# Mutational analysis of a minibinder against an NYN domain-containing protein

The target was an NYN domain-containing protein from Actinomycetota.

Target sequence (possibly one domain of the protein): MASVLVDGENVRRSLWPNIGRDELEQRAGAWGRDRGHDVVVVWEGAETADDVIARRVTELPPPLWVVTSDRELRERVADGVERIVGGGSFARELP

Starting minibinder sequence: SDLDILEYLFEILVEAKRNGSYDYDLINEILRQFARVFTPEDQRELQEIFFASDDITEEELWQRIIEFLRRFLRRRRAQ

A model of the two together, with the target as the first chain:
């Protein structure tokens, strides 16, 4: 059981055909339910998704996973998370 | 012809990448037009390019998409 923070646009950009935000959230949620994980997809807003994820990894109880291919974000969160999964690797697993 | 239209769209994509200022909506719209004539094999090949995005830069991703479309167009012209 992990809390999984997903960089939404990073994963969307790893999918062909491209899908909308709602569809990605639905499929990522199904992925999490199948595996017993709590999944939160993070989108850009008043803050960047990177900044939100970096903050949330300090606030949430472990174990934590982050889904992103962004090297800078991976480095920012490495000490605080159990696992980092690439956006393309995650996209490949979505139902 | 449809092929002439697709070649025109391809050139738009190449120019956008050369300038470094194209957006993701543009490439998805162009790819959607190409997808109307993709075989299932073409579809799978493109999907694998997108899945590989973990290991490459955005610039490399766009380059691979362009090379894929160039091969597609070359093949269609030969038929």
């Amino acid at each position: 059981m992990a809390s999984v923070l997903v960089d939404g646009e990073n994963v969307r950009r790893s999918l062909w055909p491209n899908i909308g935000r709602d569809e990605l959230e639905q499929r990522a949620g199904a992925w999490g339910r199948d595996r017993g994980h709590d999944v939160v997809v993070v989108w850009e807003g008043a803050e960047t998704a990177d900044d939100v994820i970096a903050r949330r990894v300090t606030e949430l109880p472990p174990p934590l996973w982050v889904v992103t291919s962004d090297r800078e974000l991976r480095e920012r969160v490495a000490d605080g998370v159990e696992r980092i999964v690439g956006g393309g690797s995650f996209a490949r697993e979505l139902p | 012809s449809d092929l002439d239209i697709l070649e025109y769209l391809f050139e738009i994509l190449v120019e956008a990448k050369r300038n470094g200022s194209y957006d993701y909506d543009l490439i998805n719209e162009i790819l959607r037009q190409f997808a109307r004539v993709f075989t299932p094999e073409d579809q799978r090949e493109l999907q694998e390019i997108f899945f590989a995005s973990d290991d490459i830069t955005e610039e490399e991703l766009w380059q691979r998409i362009i090379e894929f479309l160039r091969r597609f167009l070359r093949r269609r012209r030969a038929q």

All structures and effects on binding are computed estimates, presumably reasonable but never measured.

## Helices 1 and 2 and target Trp16

Round 1 introduced p.Glu15Gln into helix 1 of the starting design, the initial reference. The predicted effect on binding was neutral. Neither the glutamate nor its uncharged amide counterpart made a lasting contact with the target. Elsewhere, binder Gln43 lost its hydrogen bond to target Trp16 at no evident cost. The mutation was not kept.

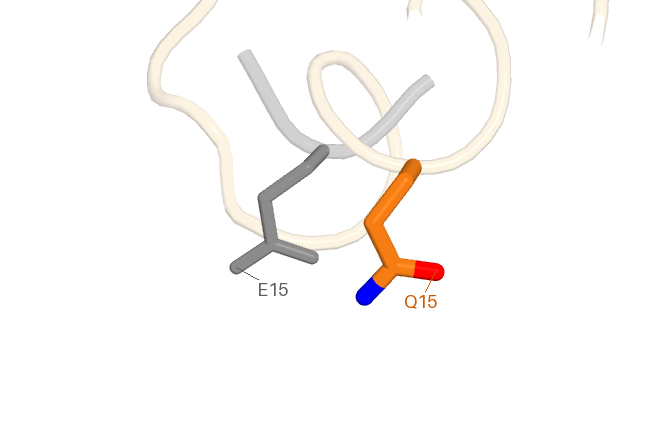
The p.Glu15Gln site, with no target residue near enough to draw; close-ups show old side chains in gray, new ones in orange and target residues in blue. Each close-up shows one of several predicted models, with close polar atoms joined by dashes; a bond that most other predictions lack is treated as absent in the text.

Round 2 tested p.Arg32Asn in helix 2, and the variant's predicted affinity rose above that of the reference. Both the long, positive arginine and the short, neutral asparagine only grazed target Trp16, so the contacts did not explain the gain. This variant became the reference.

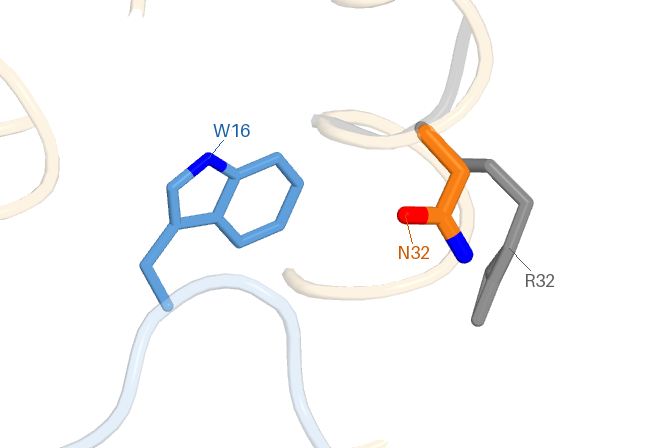
The p.Arg32Asn mutation beside target Trp16.

Once p.Leu31Thr was made in round 3, the modelled interaction with the target was strengthened. Leucine at this helix 2 position had rested against target Trp16. Threonine kept that packing and added a hydrogen bond to the same residue. Tryptophan is largely nonpolar but can also hydrogen-bond, so a small side chain bearing both a methyl and a hydroxyl group plausibly suited it better than pure hydrocarbon. The mutation joined p.Arg32Asn in the reference.

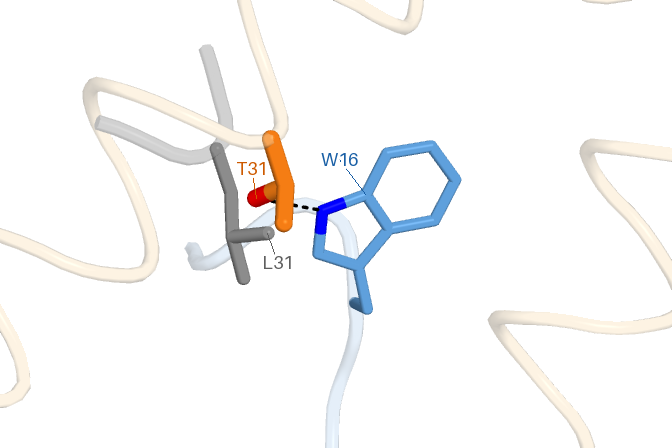
The p.Leu31Thr mutation beside target Trp16.

## Helix 3 and the adjoining loop

Round 4 combined p.Phe50Arg and p.Phe51Pro in helix 3, and predicted affinity was greatly diminished versus the reference. Binder Phe50 had lain against target Ser14, Leu15 and Trp16, and binder Phe51 against target Ala91 and Arg92. The variant could not be placed reliably on the target. Arginine put a charge where an aromatic ring had packed, and proline tends to break helices, so either could have been responsible. Both were discarded.

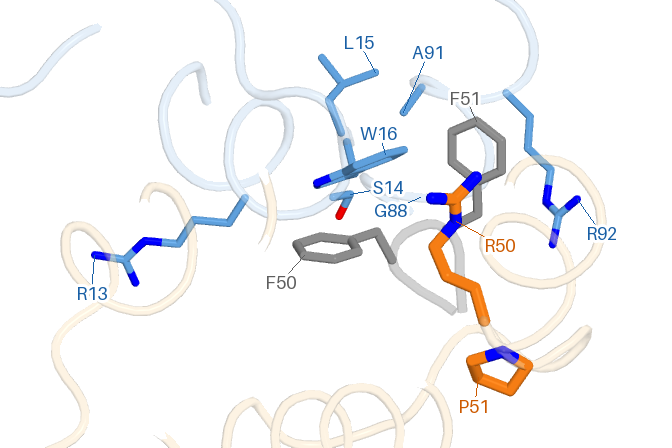
The p.Phe50Arg and p.Phe51Pro variant laid onto the reference pose, with target residues including Ser14, Leu15, Trp16, Ala91 and Arg92.

In round 5, the computed effect of p.Phe50Met with p.Ser53Val was strongly detrimental. Binder Ser53, in the loop after helix 3, had formed a hydrogen bond to target Ser14, which a valine side chain cannot do. Methionine kept position 50 hydrophobic but lacked the flat, rigid ring. No dependable binding arrangement emerged, and the two contributions could not be separated. The reference stood.

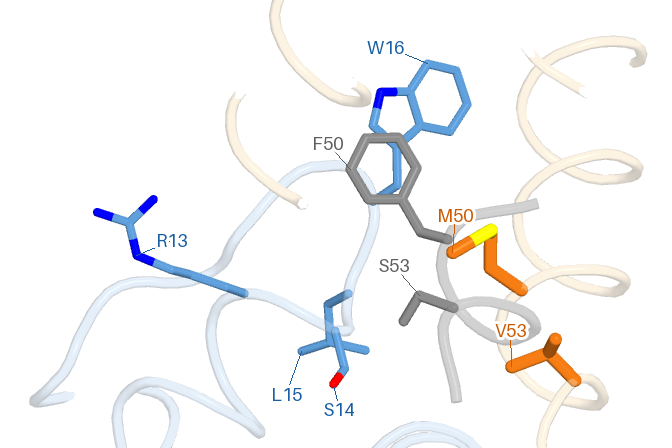
The p.Phe50Met and p.Ser53Val mutations with target Arg13, Ser14, Leu15 and Trp16.

Round 6 paired p.Leu46Met with p.Phe50Met, and the variant's expected affinity sank far below that of the reference. Both helix 3 methionines still touched target Trp16, as the original residues had, but position 50 no longer reached target Ser14 or Leu15. Flexible chains may have fitted this surface less snugly than leucine and phenylalanine, although neither mutation was isolated. The pair was dropped.

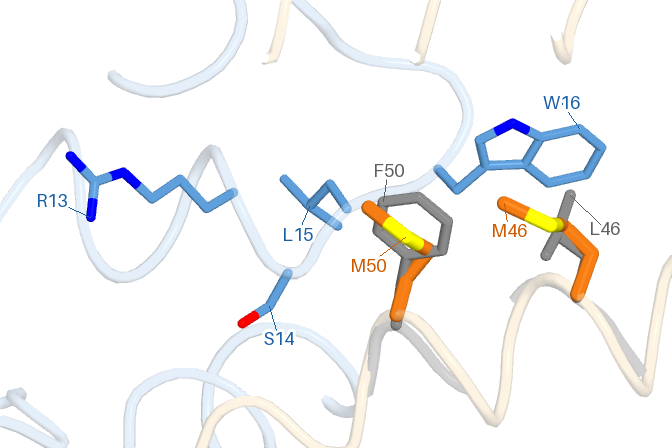
The p.Leu46Met and p.Phe50Met mutations with target Arg13 through Trp16.

With p.Arg44Ala in round 7, the predicted interaction was preserved as in the reference. Although it lay in helix 3, position 44 had no persistent contact with the target as either arginine or alanine. Its length and charge therefore seemed dispensable for binding, and the reference remained unchanged.

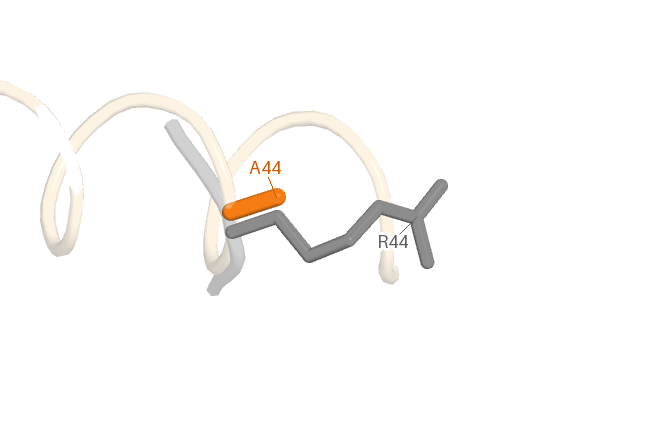
The p.Arg44Ala site, with no target residue close enough to be shown.

Round 8 made p.Glu48Tyr, which left computed affinity sharply reduced. Binder Glu48, one turn further along helix 3, had formed a salt bridge with target Arg92, whereas the tyrosine variant had no well-defined position on the target. Tyrosine is bulkier and offers no negative charge to pair with arginine. Because this was a single mutation, it pointed directly to the value of glutamate here, probably through that salt bridge. Glu48 was retained.

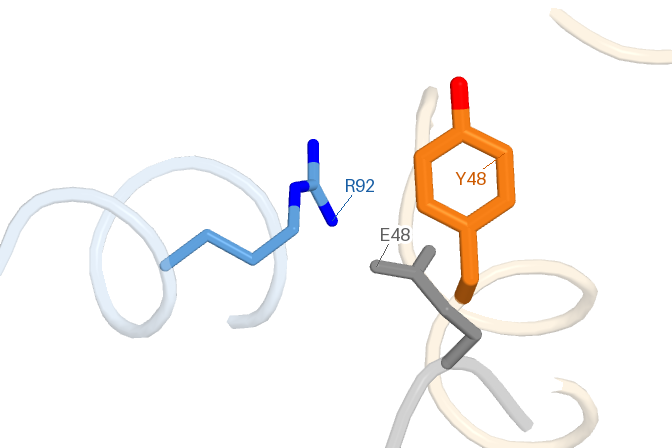
The p.Glu48Tyr mutation with target Arg92.

In round 9, p.Tyr24Phe and p.Asp54Pro together had a severely detrimental effect on predicted binding. Binder Tyr24 in helix 2 had leaned on target Arg13. Binder Asp54, in the loop, had hydrogen-bonded to target Ser69 and Ser89 and to the backbone of Gly87, Gly88 and Ser89, while fitting against Gly86 and Gly88. A carboxylate is well suited to such a cluster of hydroxyls and backbone amides, and a proline side chain cannot accept these bonds. The variant yielded no trustworthy complex and was rejected. Loss of the aspartate seemed the likelier cause, though the pairing left that unproven.

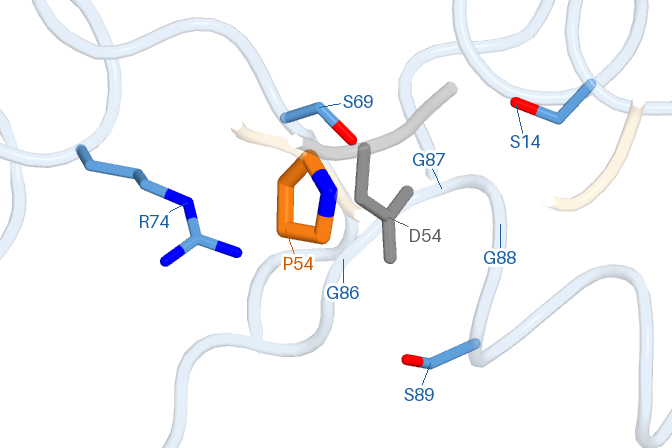
The p.Asp54Pro site, with the variant laid onto the reference pose, near target Ser14, Ser69, Arg74 and Gly86 through Ser89.

Round 10 tested p.Ser53Gln, and the variant's predicted affinity stayed level with the reference. The serine's hydrogen bond to target Ser14 gave way to one between glutamine and the backbone of target Arg13. The loop apparently accommodated a longer polar residue that could find another partner. The mutation was not carried forward.

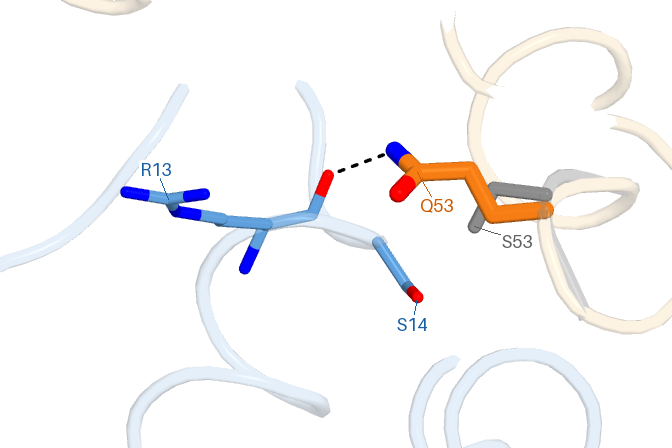
The p.Ser53Gln mutation with target Arg13 and Ser14.

## Packing around target Arg13, Trp16 and Ala91

Once p.Thr31Glu and p.Phe50Tyr were made in round 11, the modelled interaction was badly undermined. Binder Glu31 kept both the hydrogen bond and the packing with target Trp16, while binder Tyr50 still met target Ser14 and Trp16 but no longer Leu15. These modest changes did not account for so large a loss. Partly burying a new charge or hydroxyl may have been costly, but neither could be singled out. The reference was kept.

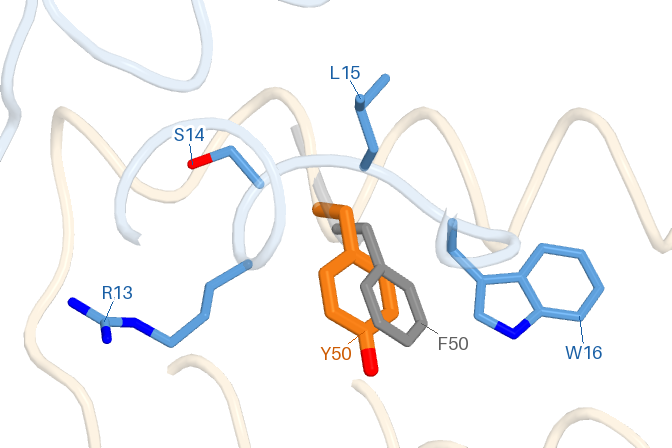
The p.Phe50Tyr site with target Arg13 through Trp16.

Round 12 combined p.Tyr24Phe with p.Phe51Ile, and expected affinity was much diminished. The first mutation removed a hydroxyl from the ring beside target Arg13. The second replaced the ring against target Ala91 and Arg92 with a smaller, branched side chain. The bound arrangement was too uncertain to assign new contacts, and the variant was set aside. It shared p.Tyr24Phe with round 9, so even that conservative change could not be assumed harmless.

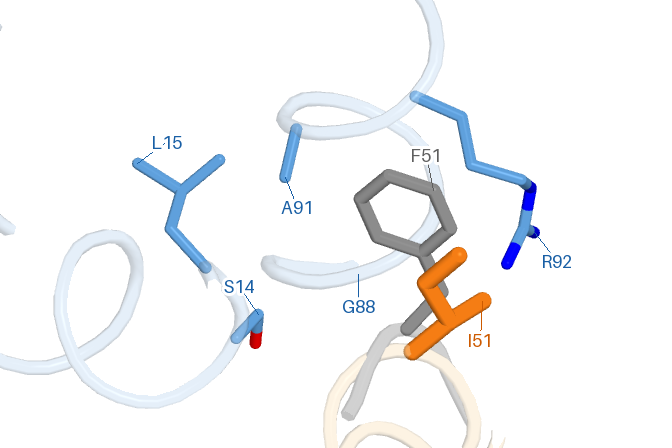
The p.Phe51Ile site with target Ser14, Leu15, Gly88, Ala91 and Arg92.

In round 13, the predicted effect of p.Tyr24Lys with p.Leu46Arg was highly unfavorable. Positive side chains replaced the tyrosine next to target Arg13 and the leucine against target Trp16, and no credible docked structure resulted. Charge repulsion at the first site and loss of hydrophobic packing at the second were both plausible causes. Neither mutation was adopted.

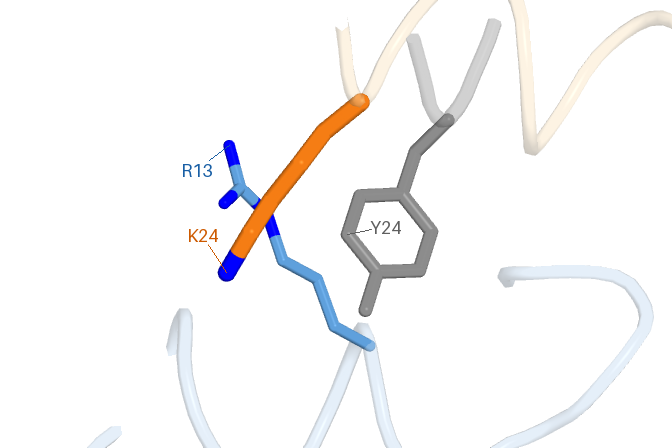
The p.Tyr24Lys site with target Arg13.

Round 14 introduced p.Phe38Met into the loop between helices 2 and 3, and the variant's computed affinity remained about equal to that of the reference. The phenylalanine had contacted target Trp16, whereas methionine made no stable contact. Binder Phe50 also lost touch with target Leu15. Both contacts thus appeared peripheral, which argued against blaming the losses in rounds 6 and 11 on Leu15 alone. The reference kept Phe38.

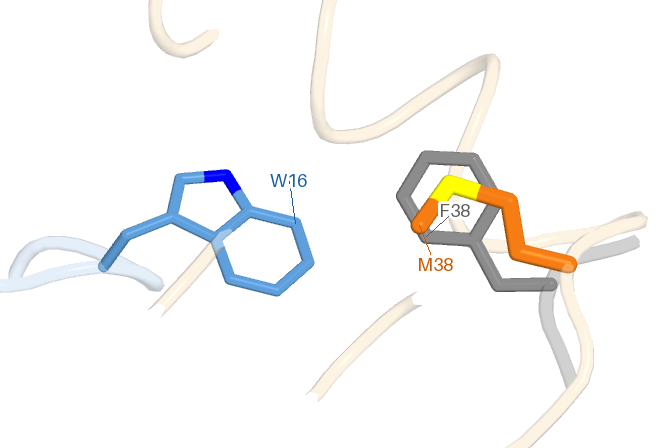
The p.Phe38Met mutation with target Trp16.

After p.Leu46Ile and p.Phe50Val were made in round 15, the predicted interaction was greatly weakened. Both new residues still met target Trp16, and binder Val50 kept target Ser14 but not Leu15. Other contacts shifted: binder Asp25 gained a salt bridge to target Arg12, binder Asn28 a hydrogen bond to the backbone of target Asn18, and binder Thr31 a contact with target Pro17. Meanwhile, target Trp16 lost its hydrogen bond with binder Thr31 and its packing with binder Ala35 and Gln43. The β-branched replacements, which are less favorable in helices, may have altered the fit around the tryptophan more than the new contacts could offset. The pair was discarded.

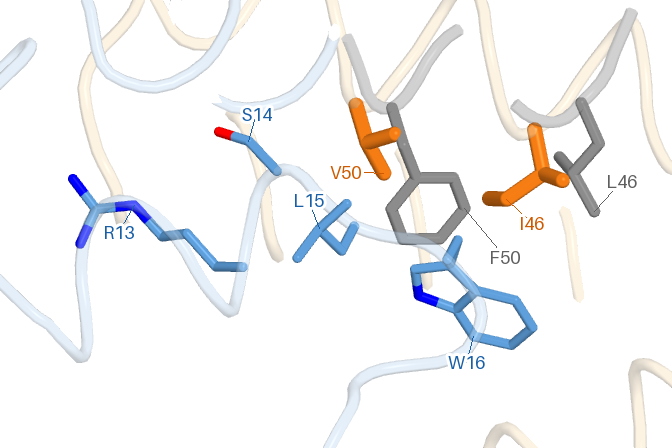
The p.Leu46Ile and p.Phe50Val mutations with target Arg13 through Trp16.

Round 16 tested p.Thr31Val alone, leaving modelled affinity far lower than in the reference. Valine is nearly the same shape as threonine, with a methyl in place of the hydroxyl. It still sat against target Trp16 but formed no hydrogen bond. Together with round 3, this suggested that threonine's advantage came from its hydroxyl more than its small size. Thr31 stayed in the binder.

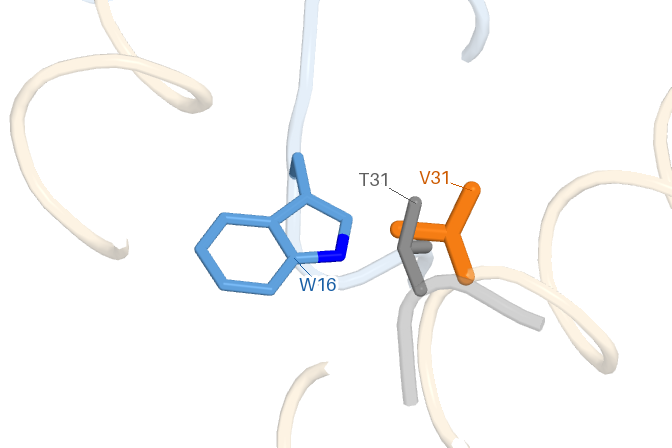
The p.Thr31Val mutation with target Trp16.

In round 17, the effect of p.Phe50Glu with p.Phe51Val on predicted binding was strongly detrimental. An acid replaced the ring facing target Ser14, Leu15 and Trp16, and a short side chain replaced the ring facing target Ala91 and Arg92. As in round 4, a variant lacking both phenylalanines had no convincing placement, consistent with a need for broad nonpolar surfaces here. It was not kept.

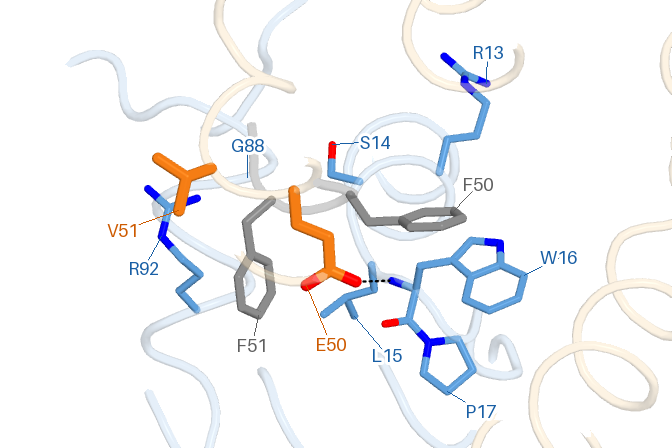
The p.Phe50Glu and p.Phe51Val mutations with target Arg13 through Pro17, Gly88 and Arg92.

## The region near target Arg92 and Arg74

Round 18 combined p.Ala52Asn in helix 3 with p.Ile65Val in helix 4, and the variant's predicted affinity rose above that of the reference. Binder Ala52 had made no sustained contact, but asparagine hydrogen-bonded to target Arg92, already the partner of binder Glu48 and Phe51. Position 65 had no regular contact before or after, and binder Phe50 lost its contact with target Leu15. An amide oxygen is a good acceptor for arginine, making the new bond a plausible explanation, though an indirect contribution from p.Ile65Val could not be excluded. Both mutations entered the reference.

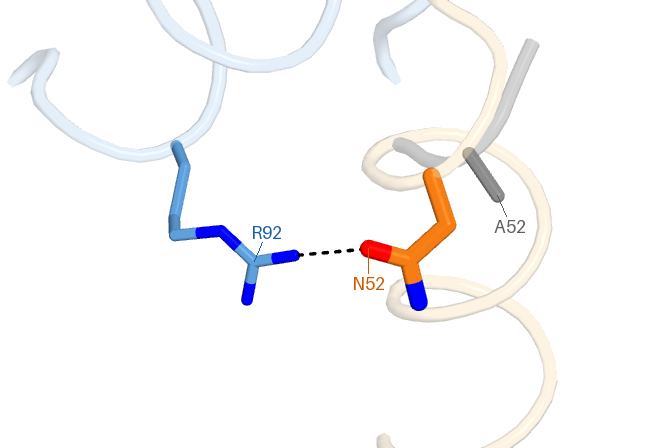
The p.Ala52Asn site with target Arg92.

Once p.Asp55Gly was made in round 19, the computed interaction was essentially preserved. This loop aspartate had only brushed target Arg74, and glycine made no lasting contact. Binder Gln43 also ceased to pack against target Trp16. The acid at position 55 seemed to contribute little despite the nearby arginine, and the mutation was not adopted.

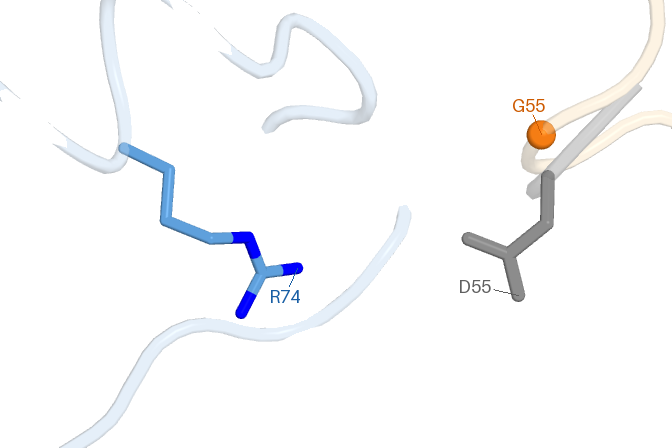
The p.Asp55Gly mutation with target Arg74.

## The interface as a whole

The best design was the round 18 variant, carrying p.Leu31Thr, p.Arg32Asn, p.Ala52Asn and p.Ile65Val. It was predicted to bind far better than the starting design, and its interface was modelled with confidence.

Final sequence: SDLDILEYLFEILVEAKRNGSYDYDLINEITNQFARVFTPEDQRELQEIFFNSDDITEEELWQRVIEFLRRFLRRRRAQ

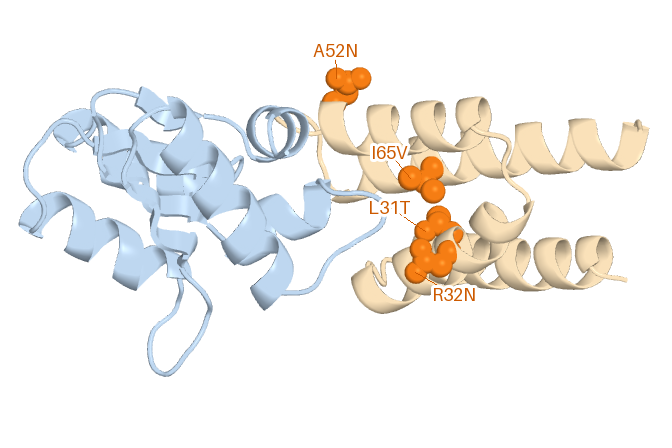
The final complex, with the target in pale blue, the binder in pale orange and side chains that differ from the start as orange spheres.

In this model, target Trp16 was surrounded by binder Thr31, Ala35, Phe38, Gln43, Leu46, Gln47 and Phe50, with Gln47 also hydrogen-bonding to its backbone. The predictions favored threonine at binder position 31, able both to pack and to hydrogen-bond, and asparagine at 32 for reasons the contacts did not reveal. They also favored keeping Leu46 and Phe50. Every variant that replaced either fared far worse, although each carried a second mutation.

Around target Arg92, the favored binder combined an acid at 48, phenylalanine at 51 and asparagine at 52, the last tested only alongside Val65. Binder Asp54 supplied a carboxylate to the target's glycine-rich segment and nearby serines, while binder Tyr24 and Glu58 engaged target Arg13 by packing and a salt bridge, respectively. Binder position 53 accepted either serine or glutamine, and the mutations at 15, 38, 44 and 55 made little predicted difference.

The predictions argued most directly against replacing the hydroxyl of binder Thr31 or the acid of Glu48. Paired mutations also cautioned against charges at binder positions 24, 31, 46 and 50, proline at 51 or 54, and even conservative replacements for Tyr24, Leu46, Phe50 and Phe51. Overall, they favored preserving the hydrophobic packing and adding short, neutral hydrogen-bonding side chains beside target Trp16 and Arg92.